Engineer: The target is a DUF1059 domain-containing protein from Nitrososphaerota, possibly just one domain of it: MKYNIQKNITKSKLIKLKCSDYGFECGFSVEGDTEAVIEEFGAHTENEHGIDYSKEALMQFILRKTS

The starting binder is an antibody Fv: VH: QVQLVQSGAEVKKPGASVKVSCKASGYTSDDDPAHWVRQAPGQGLEWMGRIYIRYGRIKYAPRLQDRVTMTRDTSTSTVYMELSSLRSEDTAVYYCARQNLFGILYWGQGTTVTVSS VL: DVVMTQSPLSLPVTLGQPASISCKSSQSLFVIELGSALNWFQQRPGQSPRRLIYWASTRDSGVPDRFSGSGSGTDFTLKISRVEAEDVGVYYCMQSLFSPKTFGQGTRLEIK

Co-folded model of the target and the binder:
Amino acid sequence: MKYNIQKNITKSKLIKLKCSDYGFECGFSVEGDTEAVIEEFGAHTENEHGIDYSKEALMQFILRKTS
Amino acid sequence: QVQLVQSGAEVKKPGASVKVSCKASGYTSDDDPAHWVRQAPGQGLEWMGRIYIRYGRIKYAPRLQDRVTMTRDTSTSTVYMELSSLRSEDTAVYYCARQNLFGILYWGQGTTVTVSS
Amino acid sequence: DVVMTQSPLSLPVTLGQPASISCKSSQSLFVIELGSALNWFQQRPGQSPRRLIYWASTRDSGVPDRFSGSGSGTDFTLKISRVEAEDVGVYYCMQSLFSPKTFGQGTRLEIK
């Protein structure tokens, strides 16, 4: 429920990360504001790929998508 | 300026549990994770796990996941690590460490836990 | 688990001379667009660890410039251009990309 609400609130400033852009054979993607993308992408890559990206790394991925 | 202050040394018997606390002072608000790292006498460093305080995400090292529990108390800016079913090989200095955006930066002073019969 | 292998494990050095410590990772630590998630820590006798280097080559605040890090992917080096008495201690590399995070066994630096 909360994720659906946050997604609806933040659609006008959308940042999208695709797991396949970072060297994984994986169809996962997340779209949302900065905080939601950091949390959801970080959780996915940790749980499914054994990767524990720092917040700094995730922020850099986001910044490069918006540049 | 951040200081991480840990609870005092503990002596335990095999089979007991220990709970170590780590309080941040000078820390006002943060989503940064807290890590636990231990060091047996004369040995290297072993990562035990970490906890994201705001989101409640916890990850334990697989070697310890059935014996370690990490919790927090947001009202006191304190994180806890509890290790159960203690063995002599758990004798170590236990460190809490706080990760910022650029990696693990701040370390507590360490808590010596001695497990002996 | 990613294995971090340091060499040498014991490093006696004459004061004022350079020191070099190698760290090899069993998996590439390279992060696309960012570099390698490799850290160096110093632990002086009786003290908590202190971070020296992050992202393989970026010196942490307050770390003397005689410390430098290099390498990428799987092979990394910490160099001390001129060893001082205060540099005595154990040096650890740590990978911060994979879970669980893992350290090398440490390199004990001593003045001979």
């Amino acid at each position: 429920m909360k994720y659906n609400i946050q997604k609806n609130i933040t659609k006008s400033k959308l940042i999208k990360l695709k797991c396949s852009d970072y060297g994984f054979e994986c169809g996962f993607s997340v779209e949302g504001d900065t905080e939601a993308v950091i949390e959801e992408f970080g959780a996915h890559t940790e749980n499914e790929h054994g990767i524990d990206y720092s917040k700094e790394a995730l922020m850099q991925f986001i910044l490069r998508k918006t540049s | 300026q951040v200081q991480l202050v840990q609870s005092g040394a503990e002596v335990k018997k095999p089979g007991a549990s220990v709970k170590v606390s780590c309080k941040a002072s000078g820390y006002t608000s943060d989503d940064d994770p807290a890590h636990w790292v231990r060091q047996a006498p004369g040995q290297g460093l072993e990562w035990m796990g970490r906890i994201y305080i705001r989101y409640g995400r916890i990850k334990y090292a697989p070697r310890l996941q059935d014996r370690v529990t990490m919790t927090r108390d947001t009202s006191t800016s304190t994180v806890y690590m509890e290790l159960s079913s203690l063995r002599s090989e758990d004798t170590a200095v236990y460190y809490c460490a706080r990760q910022n955006l650029f990696g693990i930066l701040y370390w507590g002073q360490g808590t010596t836990v001695t497990v002996s019969s | 688990d990613v294995v971090m292998t340091q060499s040498p494990l014991s490093l006696p050095v004459t004061l004022g001379q350079p020191a070099s410590i190698s760290c090899k990772s069993s998996q590439s630590l390279f992060v696309i667009e960012l570099g390698s998630a490799l850290n160096w820590f110093q632990q002086r006798p009786g003290q908590s660890p202190r971070r020296l280097i992050y992202w393989a080559s970026t010196r942490d605040s307050g770390v003397p410039d005689r410390f430098s890090g290099s390498g990428s992917g799987t092979d990394f080096t910490l160099k001390i251009s001129r060893v001082e008495a205060e540099d005595v201690g154990v040096y650890y590399c740590m990978q911060s990309l994979f879970s669980p995070k893992t350290f090398g066994q440490g390199t004990r630096l001593e003045i001979k």

Where do they meet?

Analyst: On a largely helical surface. The heavy chain faces the target's acidic E35, E46, D52 and E56, while the light chain covers its Y22, I51, Y53, A57 and F61. Binder residues are marked heavy or light, and numbering is sequential along each chain. All structures, and all verdicts on binding, are computed rather than measured.

Engineer: What happens in the first round, with L to M at light position 34, in CDR-L1?

Analyst: Predicted binding is about the same, so leucine stays. It rests against target A57, Q60 and F61. Methionine trades F61 for E56, and light E33 loses its backbone hydrogen bond to target R64. A flexible, similarly sized hydrophobic side chain seems acceptable.

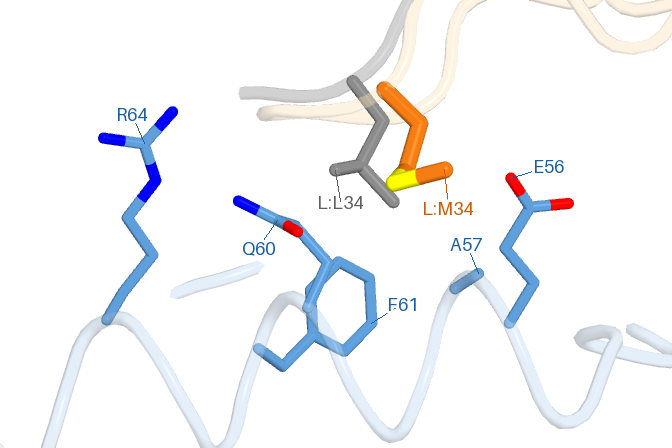
Light L to M at position 34, with the old side chain gray, the new one orange, and target E56, A57, Q60, F61 and R64 blue. Dashes in these pictures mark polar contacts in a single prediction; a bond that most other predictions lack is treated as absent in the text.

Engineer: And Y to R at heavy position 52 with R to K at heavy 54, in CDR-H2?

Analyst: The pair is predicted to bind more tightly and enters the working design. The tyrosine only grazes target Y53 and K55, whereas heavy R52 forms a salt bridge with target D52 and a hydrogen bond to the Y53 backbone. Heavy K54 pairs with target E35, where arginine has no lasting contact. Both plausibly suit the acidic surface, but their contributions cannot be separated.

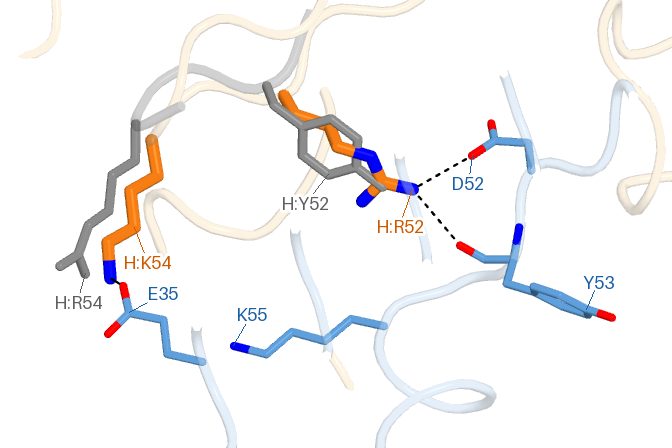
Heavy Y to R at position 52 and R to K at 54, with target E35, D52, Y53 and K55.

Engineer: What about L to V at light position 97, in CDR-L3?

Analyst: It is a poorer predicted binder, so leucine remains. Valine keeps the backbone hydrogen bond with target D52 and the packing against I51, but loses Y53, probably because it is shorter.

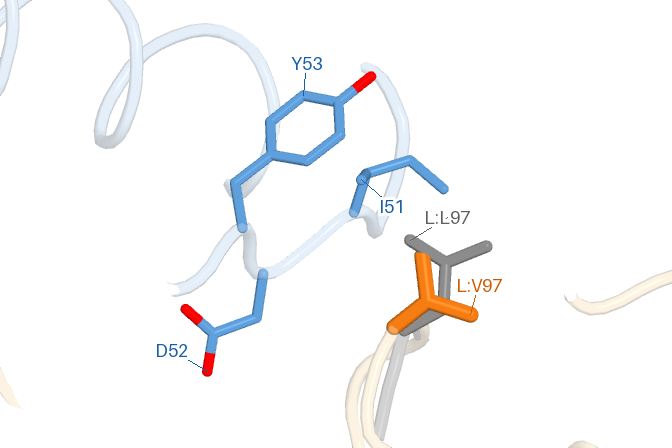
Light L to V at position 97, with target I51, D52 and Y53.

Engineer: How about L to V at heavy position 101, in CDR-H3, with L to W at light 34?

Analyst: This round scores far below the working design and is dropped. Heavy L101 lies against target K55 and M59, and light L34 against target A57, Q60 and F61. The variant cannot be placed reliably on the target, so contacts cannot show which substitution is responsible.

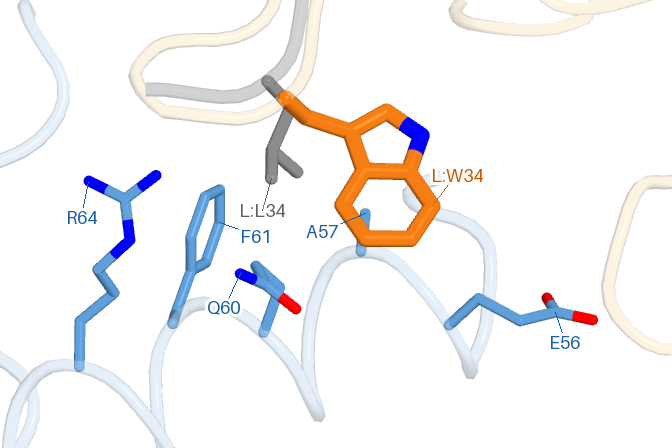
Light L to W at position 34, with target E56, A57, Q60, F61 and R64.

Engineer: And Q to E at heavy position 99, in CDR-H3?

Analyst: It is expected to enhance affinity greatly and is carried forward. Glutamine has no persistent contact, and glutamate only brushes target S54 and K55. Elsewhere, heavy D32 gains a salt bridge to target K55 and heavy P33 packs against it, while heavy R52 loses its bridge to target D52. Added negative charge near that lysine may help, though direct contact hardly explains so large a gain.

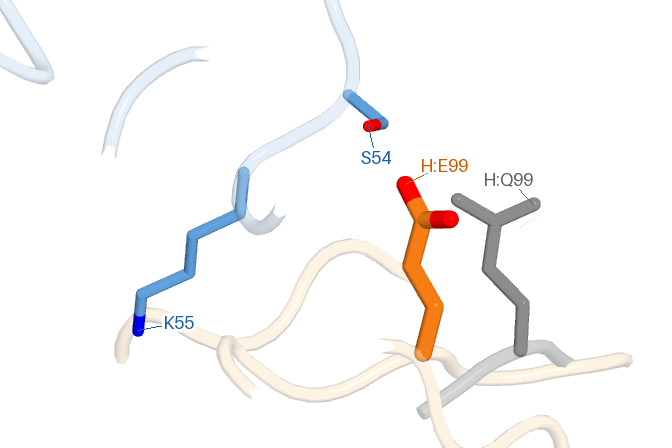
Heavy Q to E at position 99, with target S54 and K55.

Engineer: What does P to D at heavy position 33, in CDR-H1, do?

Analyst: The calculation favors it, and it joins the working design. Both residues pack against target K55, but the surroundings shift. Heavy D31 swaps packing on that lysine for a backbone hydrogen bond, and heavy D32 loses its salt bridge. Heavy R52 gains packing on target K55 and a bridge to E46. The benefit may come from this rearrangement.

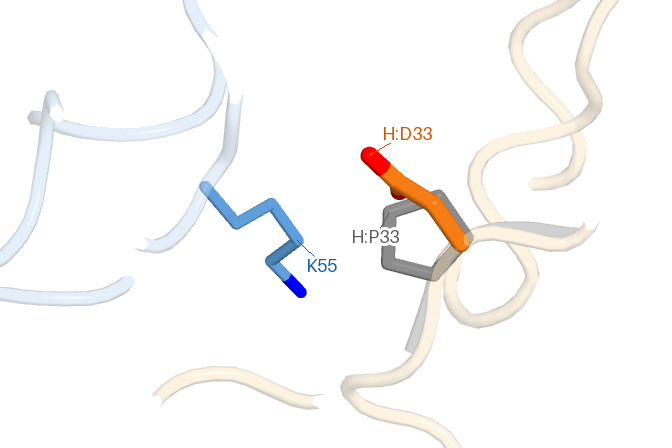
Heavy P to D at position 33 beside target K55, with the old binder laid onto the new pose.

Engineer: And L to S at heavy position 101?

Analyst: Expected affinity is essentially unchanged, and leucine stays. Serine merely skims target K55, E56 and M59, which suggests that leucine's packing on K55 and M59 contributes little.

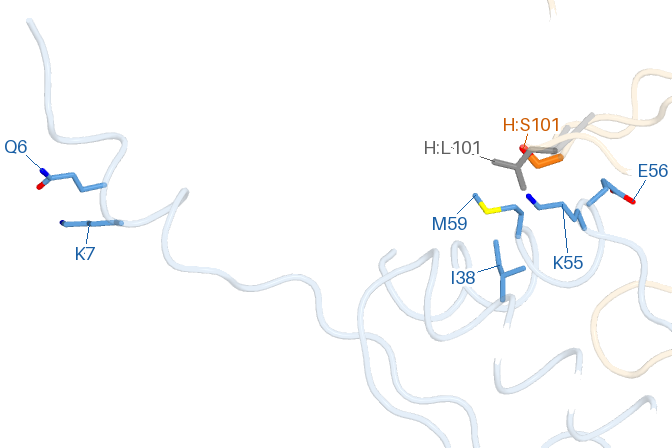
Heavy L to S at position 101, with target residues including K55, E56 and M59.

Engineer: What about R to P at heavy position 50, in CDR-H2?

Analyst: That design is predicted to bind more weakly and is set aside. Arginine bridges target E46 and D52, while proline scarcely reaches D52. Bridges from heavy D31 to target K55 and heavy R52 to target E46 also disappear. Losing the positive charge is a likely cause.

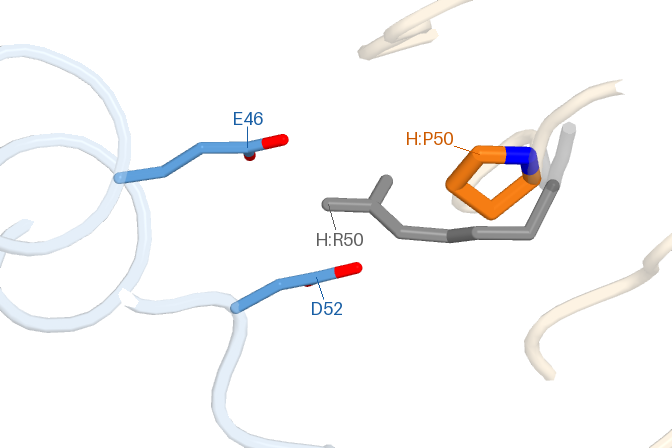
Heavy R to P at position 50, with target E46 and D52.

Engineer: How does D to F at heavy position 33 fare?

Analyst: It is strongly disfavored by the calculation, so aspartate remains. Phenylalanine still packs against target K55, but heavy R52 loses its contacts with target E46, Y53 and K55 and pairs with E39 instead. A bulky, uncharged ring may disrupt the polar network that positions this arginine.

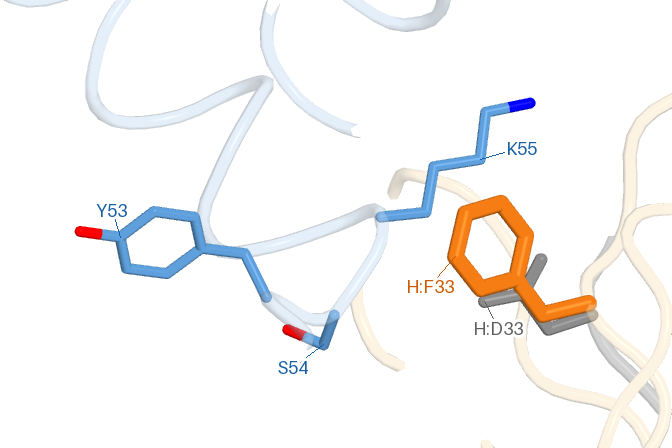
Heavy D to F at position 33, with target Y53, S54 and K55.

Engineer: And Y to H at heavy position 55, in CDR-H2?

Analyst: It scores about level with the working design, which keeps tyrosine. Either ring lies against target E39, so the smaller one apparently suffices.

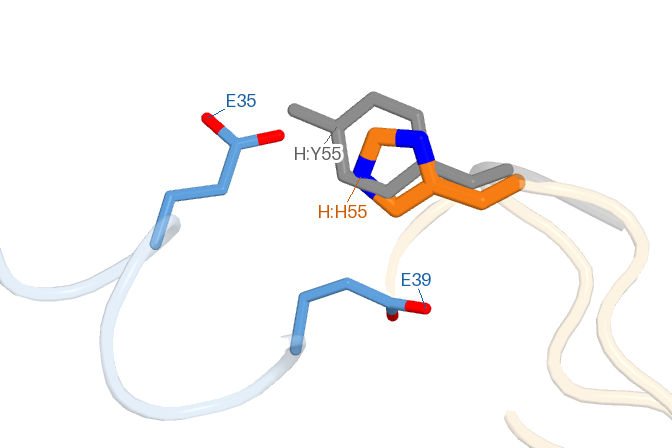
Heavy Y to H at position 55, with target E35 and E39.

Engineer: What about S to A at light position 99, in CDR-L3?

Analyst: The calculation has no clear preference, and serine stays. Both make only glancing contact with target G50 and D52, so the hydroxyl seems dispensable.

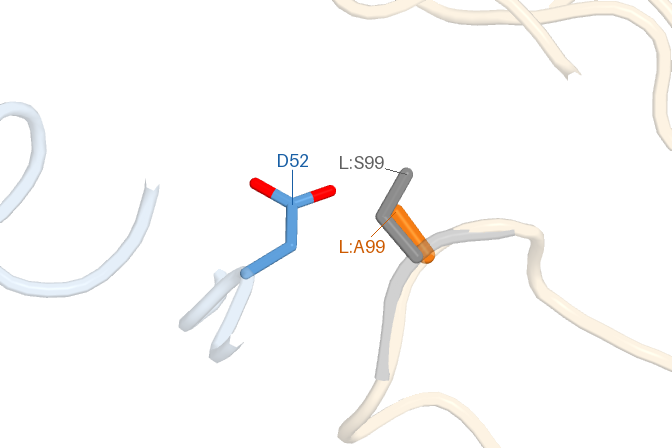
Light S to A at position 99, with target D52.

Engineer: And L to H at heavy position 101?

Analyst: Predicted binding holds steady, leaving the working design as it is. Histidine packs against target K55 and M59 as leucine does. Together with the serine result, this suggests a tolerant position.

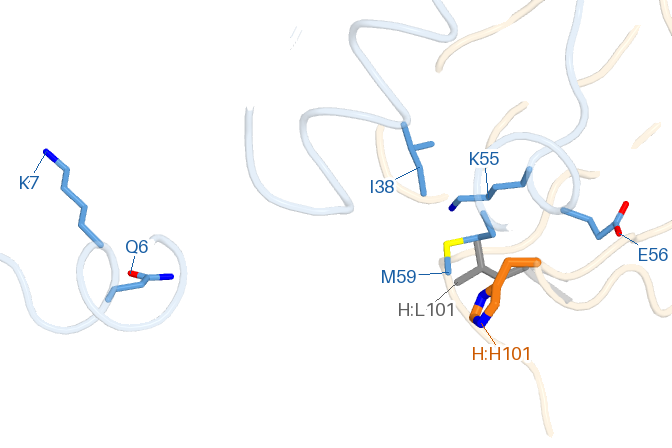
Heavy L to H at position 101, with target residues including K55, E56 and M59.

Engineer: What comes of G to Y at heavy position 103, in CDR-H3, with L to F at light 34?

Analyst: The pair is expected to reduce affinity and is not kept. Tyrosine packs against target E56, which glycine hardly reaches, but light W55 loses its hydrogen bond to that glutamate. Phenylalanine retains target A57, Q60 and F61 and loses R64, which gains a salt bridge with light E33. Heavy D31 and D33 each lose a contact with target K55. Added bulk at either position may unsettle the interface.

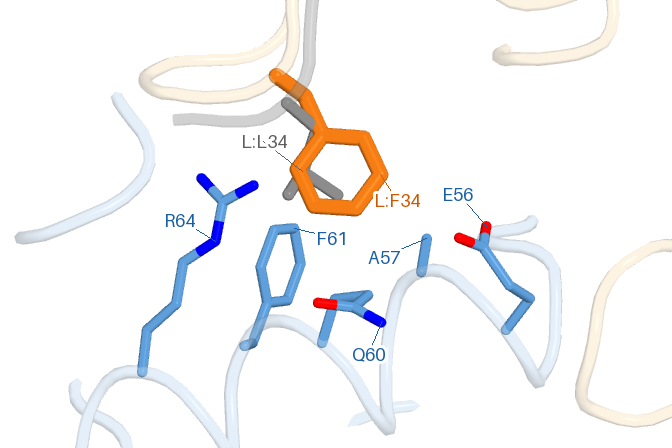
Light L to F at position 34, with target E56, A57, Q60, F61 and R64.

Engineer: How about Y to F at heavy position 55?

Analyst: It is a comparable predicted binder, so tyrosine remains. Phenylalanine keeps the packing on target E39 and adds E35, implying that the hydroxyl matters little.

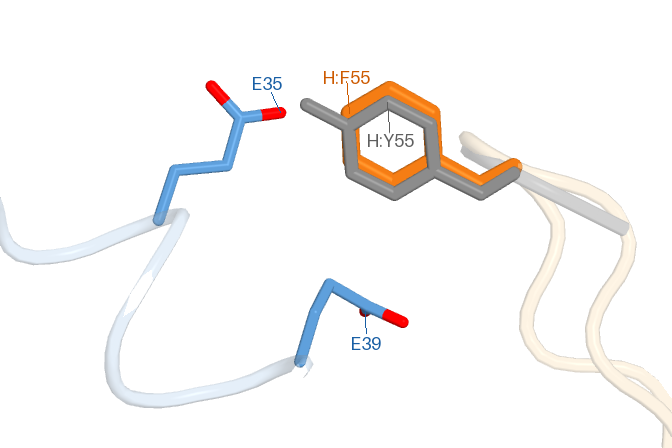
Heavy Y to F at position 55, with target E35 and E39.

Engineer: And R to N at heavy position 50?

Analyst: It scores below the working design, which keeps arginine. Asparagine makes no stable contact, giving up the bridges to target E46 and D52. Heavy K59 takes up both, but heavy R52 and R57 lose bridges to target E46 and E39, respectively. As with proline, the missing charge probably matters.

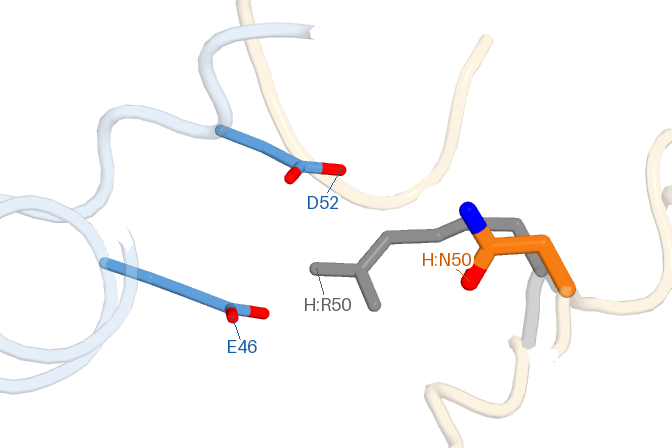
Heavy R to N at position 50, with target E46 and D52.

Engineer: What about V to P at light position 31 with E to G at light 33, in CDR-L1?

Analyst: Weaker binding is predicted, and neither substitution is kept. Proline loses valine's contact with target F61. Glycine preserves the backbone hydrogen bond to target R64 but not glutamate's packing. Light I32 moves from target Y22 to Y53, and light L34 loses target A57 and F61. Either substitution could be reshaping the loop.

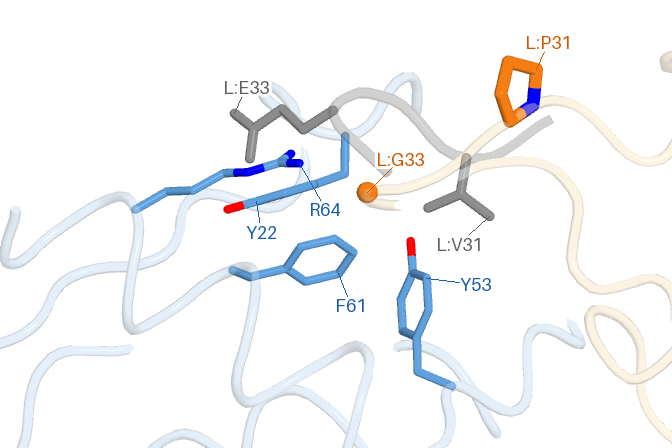
Light V to P at position 31 and E to G at 33, with target Y22, Y53, F61 and R64.

Engineer: Which design comes out best?

Analyst: The one with heavy D33, R52, K54 and E99 and an unchanged light chain. It is a far better predicted binder than the start, with a confidently modelled interface: VH: QVQLVQSGAEVKKPGASVKVSCKASGYTSDDDDAHWVRQAPGQGLEWMGRIRIKYGRIKYAPRLQDRVTMTRDTSTSTVYMELSSLRSEDTAVYYCARENLFGILYWGQGTTVTVSS VL: DVVMTQSPLSLPVTLGQPASISCKSSQSLFVIELGSALNWFQQRPGQSPRRLIYWASTRDSGVPDRFSGSGSGTDFTLKISRVEAEDVGVYYCMQSLFSPKTFGQGTRLEIK

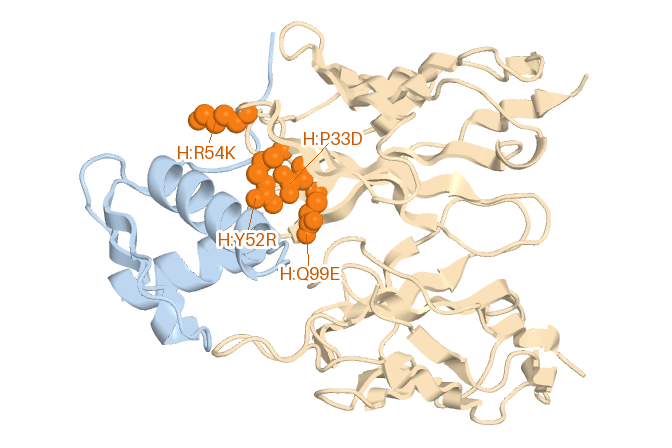
The final complex, with the target pale blue, the binder pale orange and the side chains that differ from the start as orange spheres.

Engineer: So what does this target want from a binder?

Analyst: The predictions favor positive side chains in CDR-H2, with heavy R50, R52, K54 and R57 facing target E35, E39, E46 and D52. Around target K55 they favor acidic ones, heavy D33 and E99, alongside the salt bridge from heavy D31.

The light chain supplies hydrophobic packing, with light V31, I32 and L34 over target Y22, A57 and F61, and light L97 long enough to reach target I51 and Y53. Light W55 and K101 add polar contacts with target E56 and D52. Heavy 55, heavy 101 and light 99 tolerate the single substitutions tried.

The predictions disfavor removing the charge at heavy 50, placing a bulky ring at heavy 33 and shortening light 97. Aromatics at light 34 or heavy 103, and proline and glycine in CDR-L1, also warrant caution, though that evidence comes only from paired substitutions.